Changing a minibinder against an Agromyces response regulator

The target was a response regulator transcription factor from Agromyces, possibly a single domain of it.

Target sequence: MRLLLQPQPQPQTERTEFDWIDARVPDLAALSVGETTVLRALATGSSNTAIATALCVSERTVESHVRSIFVKLGLLQCADENRRVIAAVVWTRSAA

Starting binder sequence: SIREAILDIIEEGARNFSNAGDFYNYLVEELKKLGASPSAIEMLREAYDSAPDGDTAKMIRVINAAKEIILAAEAAEAASQ

The predicted pose of the binder on its target:
């Protein structure tokens, strides 16, 4: 994964002739809005119960979203205990 | 970049260790190699020690502390420009 994009805006001289799209960030585009919301919450260390409470949904709904996140991020080959941690890492890399 | 180096360390640690103590020790040693200050290392220790029981919770807290180390390093780099 190669990224040269400066995350800090550069307002001193507006020389952007193009929107910068060459940088490749980890791609979370496969996630729905609901799944992205759940991923953000689990990356803070929140339990499924805490996430369910915060989003006013059942814990079973959160579990379903978490499972879908793991499938979409390709984490099923990871040990169960590592999947949640790796998902948090993926979020951390993408939330530049 | 220092951001990418730290993120690579975090990812490698998380993929290779499921025990939070081993993960924590790995991050500490790798960040020391990058020149992390004693105060940065202390942030990791505080996150590890204060985290809820359980390897997953401890690892995520340590990851979030390492994210703060990235932000501090970038702020220090910007200030030296």
């Amino acid at each position: 994964m190669r990224l040269l994009l400066q995350p800090q805006p550069q307002p001193q001289t507006e020389r952007t002739e193009f929107d910068w799209i060459d940088a490749r960030v980890p791609d979370l585009a496969a996630l729905s809005v609901g799944e992205t919301t759940v991923l953000r919450a689990l990356a803070t260390g929140s339990s499924n119960t805490a996430i369910a409470t915060a989003l006013c949904v059942s814990e079973r709904t959160v579990e379903s979203h978490v499972r879908s996140i793991f499938v979409k991020l390709g984490l099923l080959q990871c040990a169960d205990e590592n999947r949640r941690v790796i998902a948090a890492v993926v979020w951390t890399r993408s939330a530049a | 970049s220092i951001r990418e180096a730290i993120l690579d360390i975090i990812e490698e640690g998380a993929r290779n260790f499921s025990n939070a103590g081993d993960f924590y020790n790995y991050l500490v040693e790798e960040l020391k190699k990058l020149g992390a200050s004693p105060s940065a290392i202390e942030m990791l220790r505080e996150a590890y020690d204060s985290a809820p029981d359980g390897d997953t919770a401890k690892m995520i807290r340590v990851i979030n502390a390492a994210k703060e180390i990235i932000l501090a390093a970038e702020a220090a780099e910007a200030a030296s420009q």

All structures and binding outcomes described here were predicted by computation, and none was measured.

When p.Thr56Arg was introduced into the starting binder, the initial reference, predicted binding declined sharply. In binder helix 4, Thr56 had hydrogen-bonded to the backbone of target Glu81 and packed against target Arg84 and Val85. With arginine, the complex could not be modelled reliably, perhaps because this spot had no room for a long side chain.

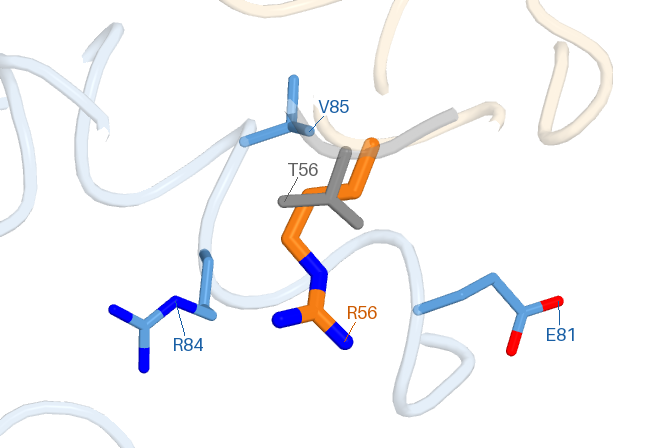
The p.Thr56Arg change beside target Glu81, Arg84 and Val85, with the old side chain gray, the new one orange and target residues blue. Only one of the repeated predictions is pictured each time, with dashes for its possible hydrogen bonds; the description keeps to bonds found in a majority of the models.

In the model, p.Arg15Lys appeared to leave the binder no better or worse at binding. Arg15, in helix 1, had rested against target Ile86, whereas lysine found no lasting partner and the binder shifted. That contact seemed dispensable here, but the change was not kept.

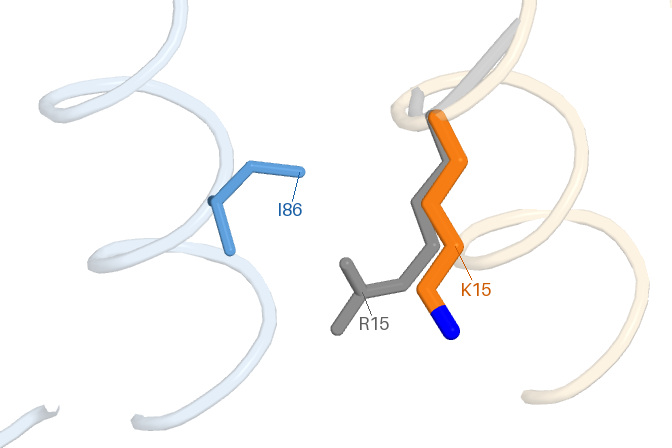
The p.Arg15Lys change near target Ile86, with the old binder superimposed on the new pose.

Carrying p.Asp8Trp, the binder was predicted to bind worse than the reference. Asp8 in helix 1 had formed a salt bridge with target Arg93. Tryptophan lay against target Phe18 instead, and this aromatic contact apparently did not make up for the lost charge pairing.

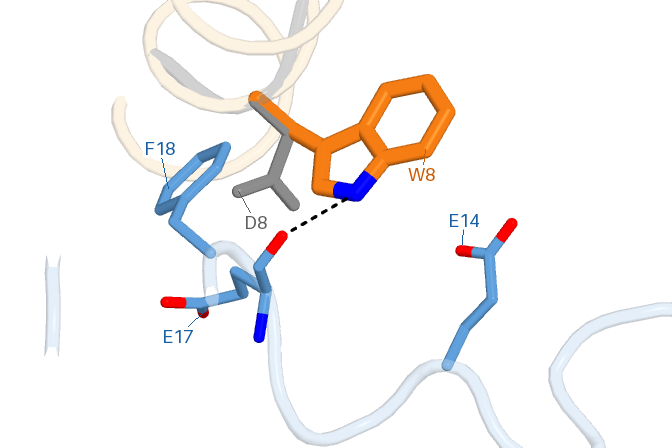
The p.Asp8Trp change near target Glu14, Glu17 and Phe18, overlaid in the new pose.

The p.Arg3Gln + p.Glu11Ala candidate looked like a step backward in the predictions. In helix 1, glutamine lost Arg3's marginal contact with target Ala96. Glu11 had packed against target Val89 and formed a salt bridge with target Arg93, while alanine met target Trp20 instead. Losing the glutamate was the likelier cause, though neither change was tested alone.

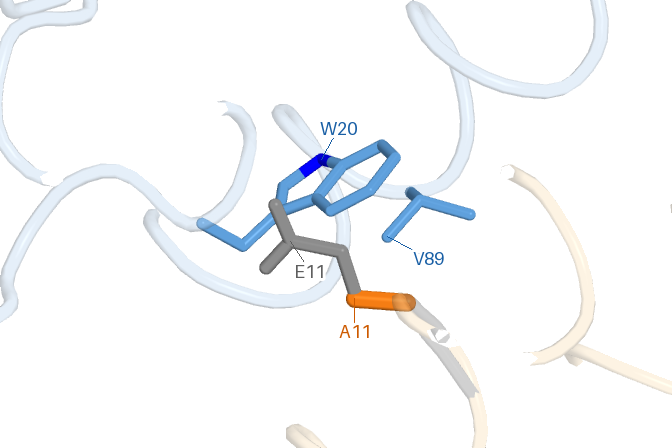
The p.Glu11Ala change with target Trp20 and Val89, overlaid in the new pose.

When p.Ala14Leu was introduced, predicted binding fell steeply. Ala14 in helix 1 had only grazed target Asn82, Val85, Ile86 and Val89, and the leucine candidate could not be placed with confidence. Those light contacts may have marked a space just large enough for a methyl group.

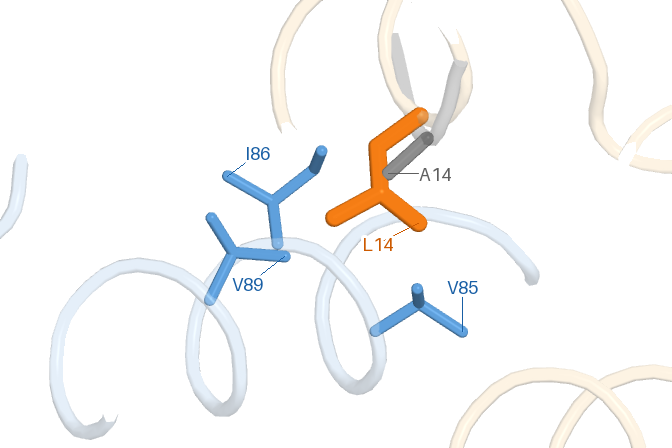
The p.Ala14Leu change, superimposed on the earlier pose, beside target Val85, Ile86 and Val89.

In the model, p.Lys67His appeared to make the binder far better at binding. This helix 4 position packed against target Thr92 both before and after, so the contacts did not explain the gain. A compact ring may have settled there more readily than a flexible, charged lysine. This candidate became the reference.

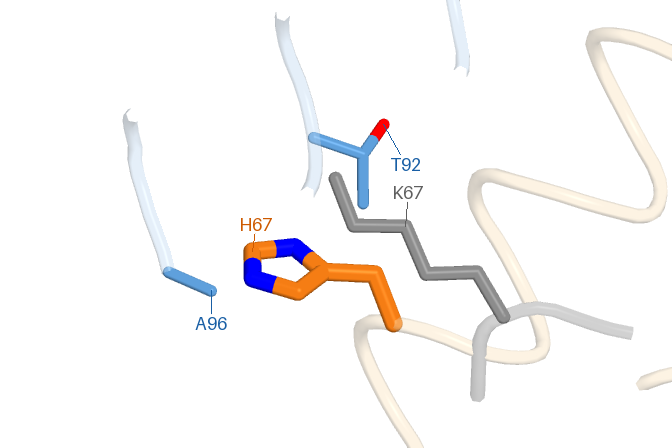
The p.Lys67His change beside target Thr92 and Ala96.

Carrying p.Glu11Asn + p.Thr56Tyr, the binder was predicted to bind far worse than the new reference. Glu11 had engaged target Val89 and Arg93, and Thr56 target Arg84 and Val85, but no dependable arrangement emerged after the changes. Asparagine removed a charge and tyrosine added bulk, and either could have been responsible.

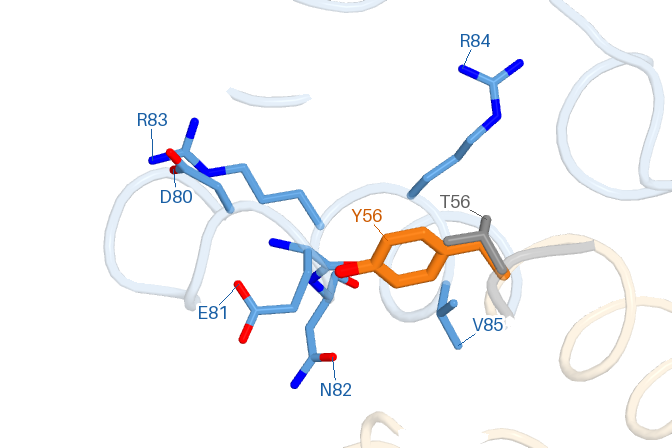
The p.Thr56Tyr change, superimposed on the earlier pose, beside target Asp80 through Val85.

The p.Glu11Met + p.His67Lys candidate looked like a large predicted setback. Met11 lay against target Ile86 and Val89 but could not replace the salt bridge to target Arg93, while Lys67 still met target Thr92. The binder shifted, parting its Arg15 from target Ile86 and its Ile63 from target Thr92. Because the favorable histidine was also undone, methionine could not be blamed alone.

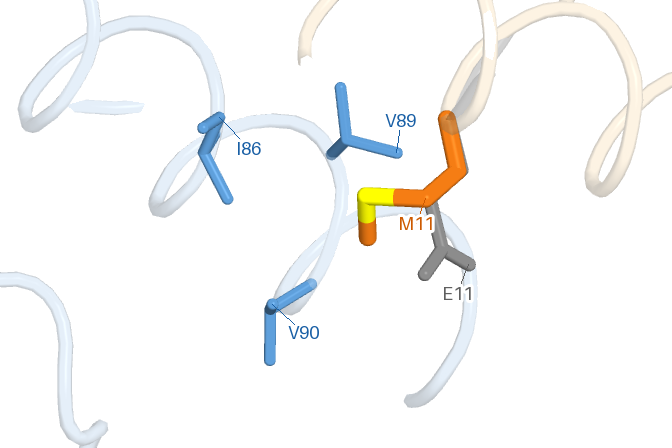
The p.Glu11Met change near target Ile86, Val89 and Val90, overlaid in the new pose.

When p.Met59Arg + p.Arg61Lys was introduced into helix 4, predicted binding improved. Arg59 retained methionine's packing against target Val85 and added hydrogen bonds to target Asn82 and the Glu81 backbone, as its hydrocarbon stem and polar tip allow. Lys61 hydrogen-bonded to the backbone of target Thr44, which Arg61 had only brushed. Together these bonds seemed to outweigh the loss of packing between binder Ile63 and target Thr92, and both changes joined His67 in the reference.

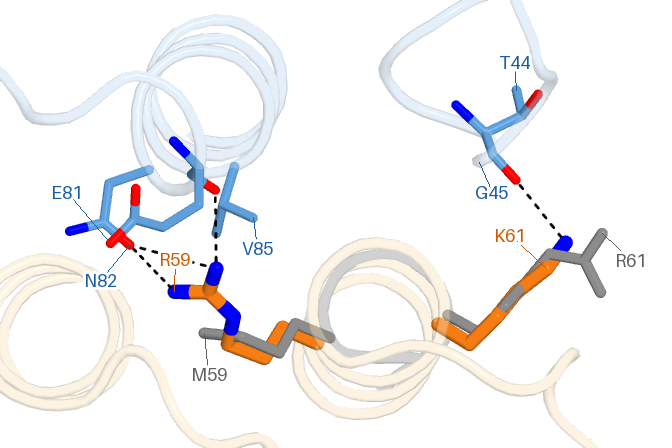
The p.Met59Arg + p.Arg61Lys changes with target Thr44, Gly45, Glu81, Asn82 and Val85.

In the model, p.Asn64Leu appeared to leave the binder far worse at binding. Asn64 in helix 4 had hydrogen-bonded to the backbone of target Ala43. Leucine, similar in size but nonpolar, leaned on target Thr44 instead, suggesting that the hydrogen bond mattered more than packing here.

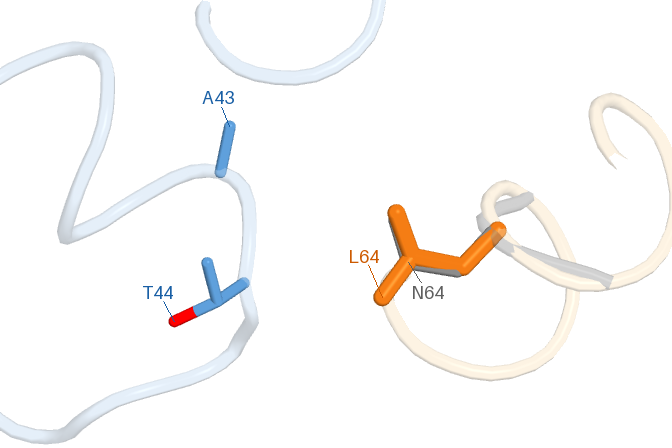
The p.Asn64Leu change beside target Ala43 and Thr44.

Carrying p.Ala72Leu, the binder was expected to bind much like the reference. Although the binder moved, neither residue at this helix 4 position made lasting contact with the target, so the added hydrophobic surface probably had nothing to act on. The change was not kept.

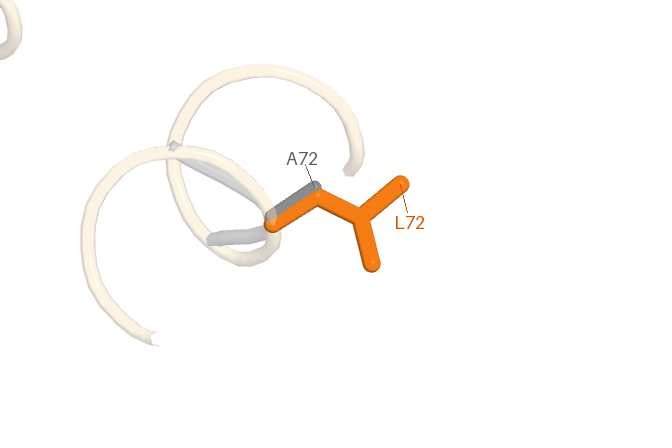
The p.Ala72Leu change, overlaid in the new pose, with no target residue close enough to draw.

The p.Gly21Glu + p.Thr56Ser candidate looked like a loss in predicted binding. Position 21, in helix 2, had no stable target contact either way. Ser56 preserved the hydrogen bond to the target's Glu81 backbone but lost the packing against target Arg84. This hinted at a role for threonine's methyl group, although an indirect effect of Glu21 remained possible.

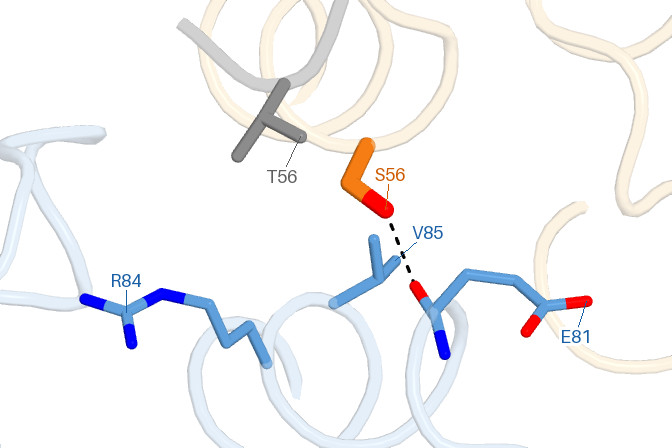
The p.Thr56Ser change beside target Glu81, Arg84 and Val85.

When p.Leu7Ser + p.Arg59His was introduced, predicted binding dropped greatly. In helix 1, Ser7 still touched target Arg93 but lacked the backbone hydrogen bond that Leu7 had made to it. His59 stayed against target Val85 but lost the bonds to target Glu81 and Asn82, perhaps for lack of reach. Binder Ile63 gained packing against target Val89 and Thr92, while binder Ile60 left target Val85. The effects of the two changes could not be separated.

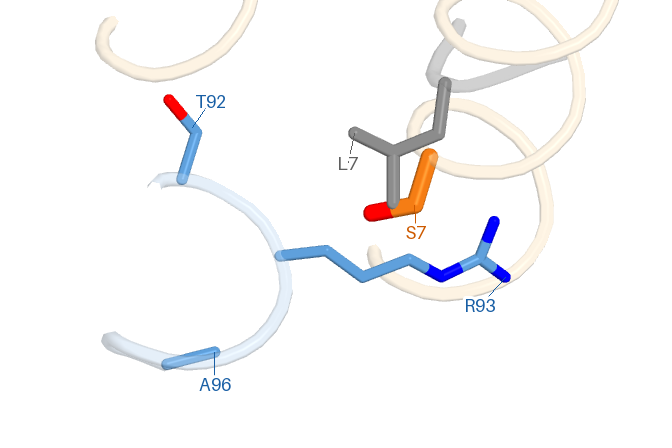
The p.Leu7Ser change beside target Thr92, Arg93 and Ala96.

In the model, p.Asp8Leu + p.Arg59Lys appeared to weaken binding. Leucine gave up Asp8's salt bridges to target Arg24 and Arg93. Lys59 kept only the packing against target Val85, suggesting that positive charge alone could not reproduce arginine's hydrogen bonds. As the binder shifted, helix 1 lost further contacts with target Ile86, Val89 and Arg93, while helix 4 gained packing against target Ala43 and Gly45.

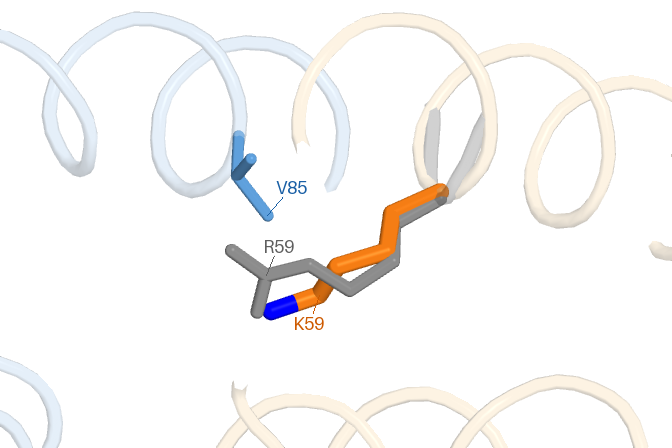
The p.Arg59Lys change near target Val85, overlaid in the new pose.

Carrying p.Arg3Ile + p.Arg15Tyr, the binder was predicted to bind far worse than the reference. Ile3 lost arginine's packing against target Ala96, while Tyr15 maintained the contact with target Ile86. Both changes removed positive charge, but the contacts alone did not account for so large a decline.

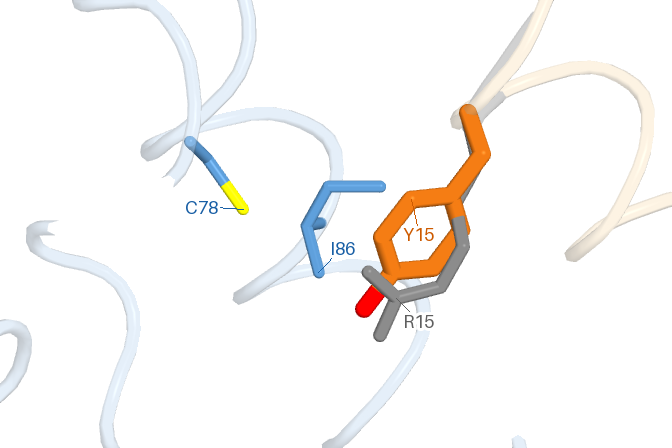
The p.Arg15Tyr change beside target Cys78 and Ile86.

The p.Ile63Met candidate looked like a major step backward in the predictions. Ile63 in helix 4 had lightly touched target Val85, Val89 and Thr92, and methionine left the binder without a reliable placement. The longer, unbranched side chain may have fitted poorly in that space.

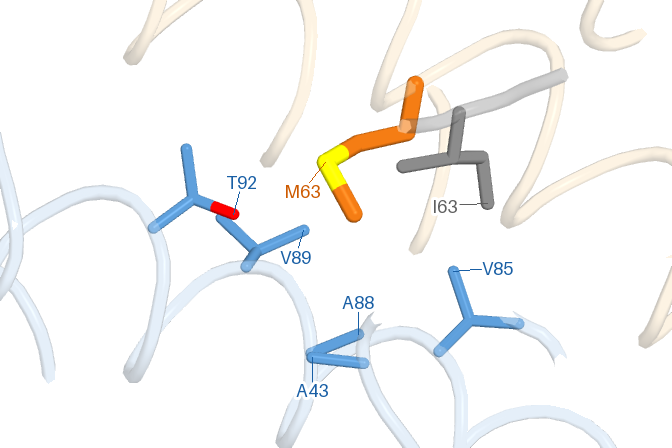
The p.Ile63Met change among target Ala43, Val85, Ala88, Val89 and Thr92.

When p.Arg15Met + p.His67Val was introduced, predicted binding declined sharply. Met15 lost the contact with target Ile86 and merely skimmed target Ile21, while Val67 scarcely reached target Thr92, where histidine had packed. Valine may have been too short, though its effect was not isolated.

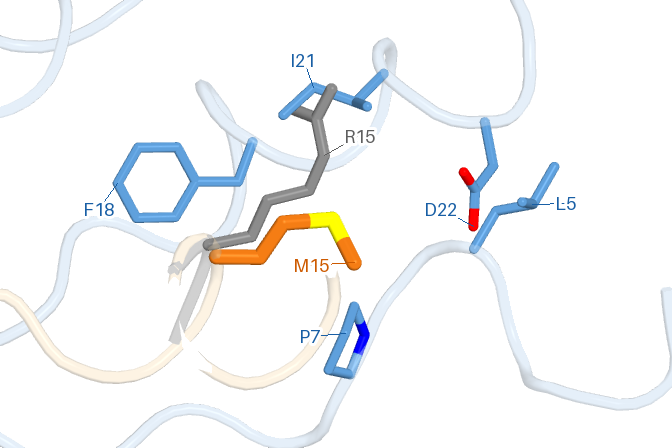
The p.Arg15Met change near target Phe18, Ile21 and Asp22, overlaid in the new pose.

The best design overall carried p.Met59Arg + p.Arg61Lys + p.Lys67His. It had a confidently modelled interface and was predicted to bind far better than the starting binder.

Final binder sequence: SIREAILDIIEEGARNFSNAGDFYNYLVEELKKLGASPSAIEMLREAYDSAPDGDTAKRIKVINAAHEIILAAEAAEAASQ

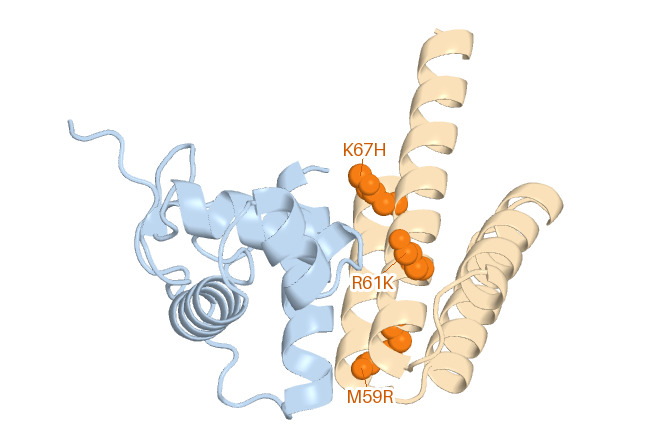
The final complex, with the target pale blue, the binder pale orange and side chains that differ from the start as orange spheres.

The predictions favored a binder that set helices 1 and 4 against the target's hydrophobic Val85, Ile86, Ala88 and Val89, with polar contacts around them. On binder helix 1, this meant acidic Asp8 and Glu11 facing target Arg93, supported by packing from Leu7, Ile10 and the arginines at positions 3 and 15. On helix 4, it meant nonpolar Ile60, a histidine at 67 against target Thr92, and hydrogen bonds to the target backbone from small Thr56, long Arg59 and Lys61, and the amide-bearing Asn64. Among the gains, only that of His67 was isolated.

The predictions disfavored larger side chains at binder positions 14 and 56, methionine at 63, and trading the polar contacts at 8 or 64 for hydrophobic bulk. Candidates that replaced Glu11 or Arg59 also fared worse, though always alongside another change. Overall, the models favored preserving charge pairs and hydrogen bonds while keeping side chains compact where the binder already touched the target's hydrophobic surface.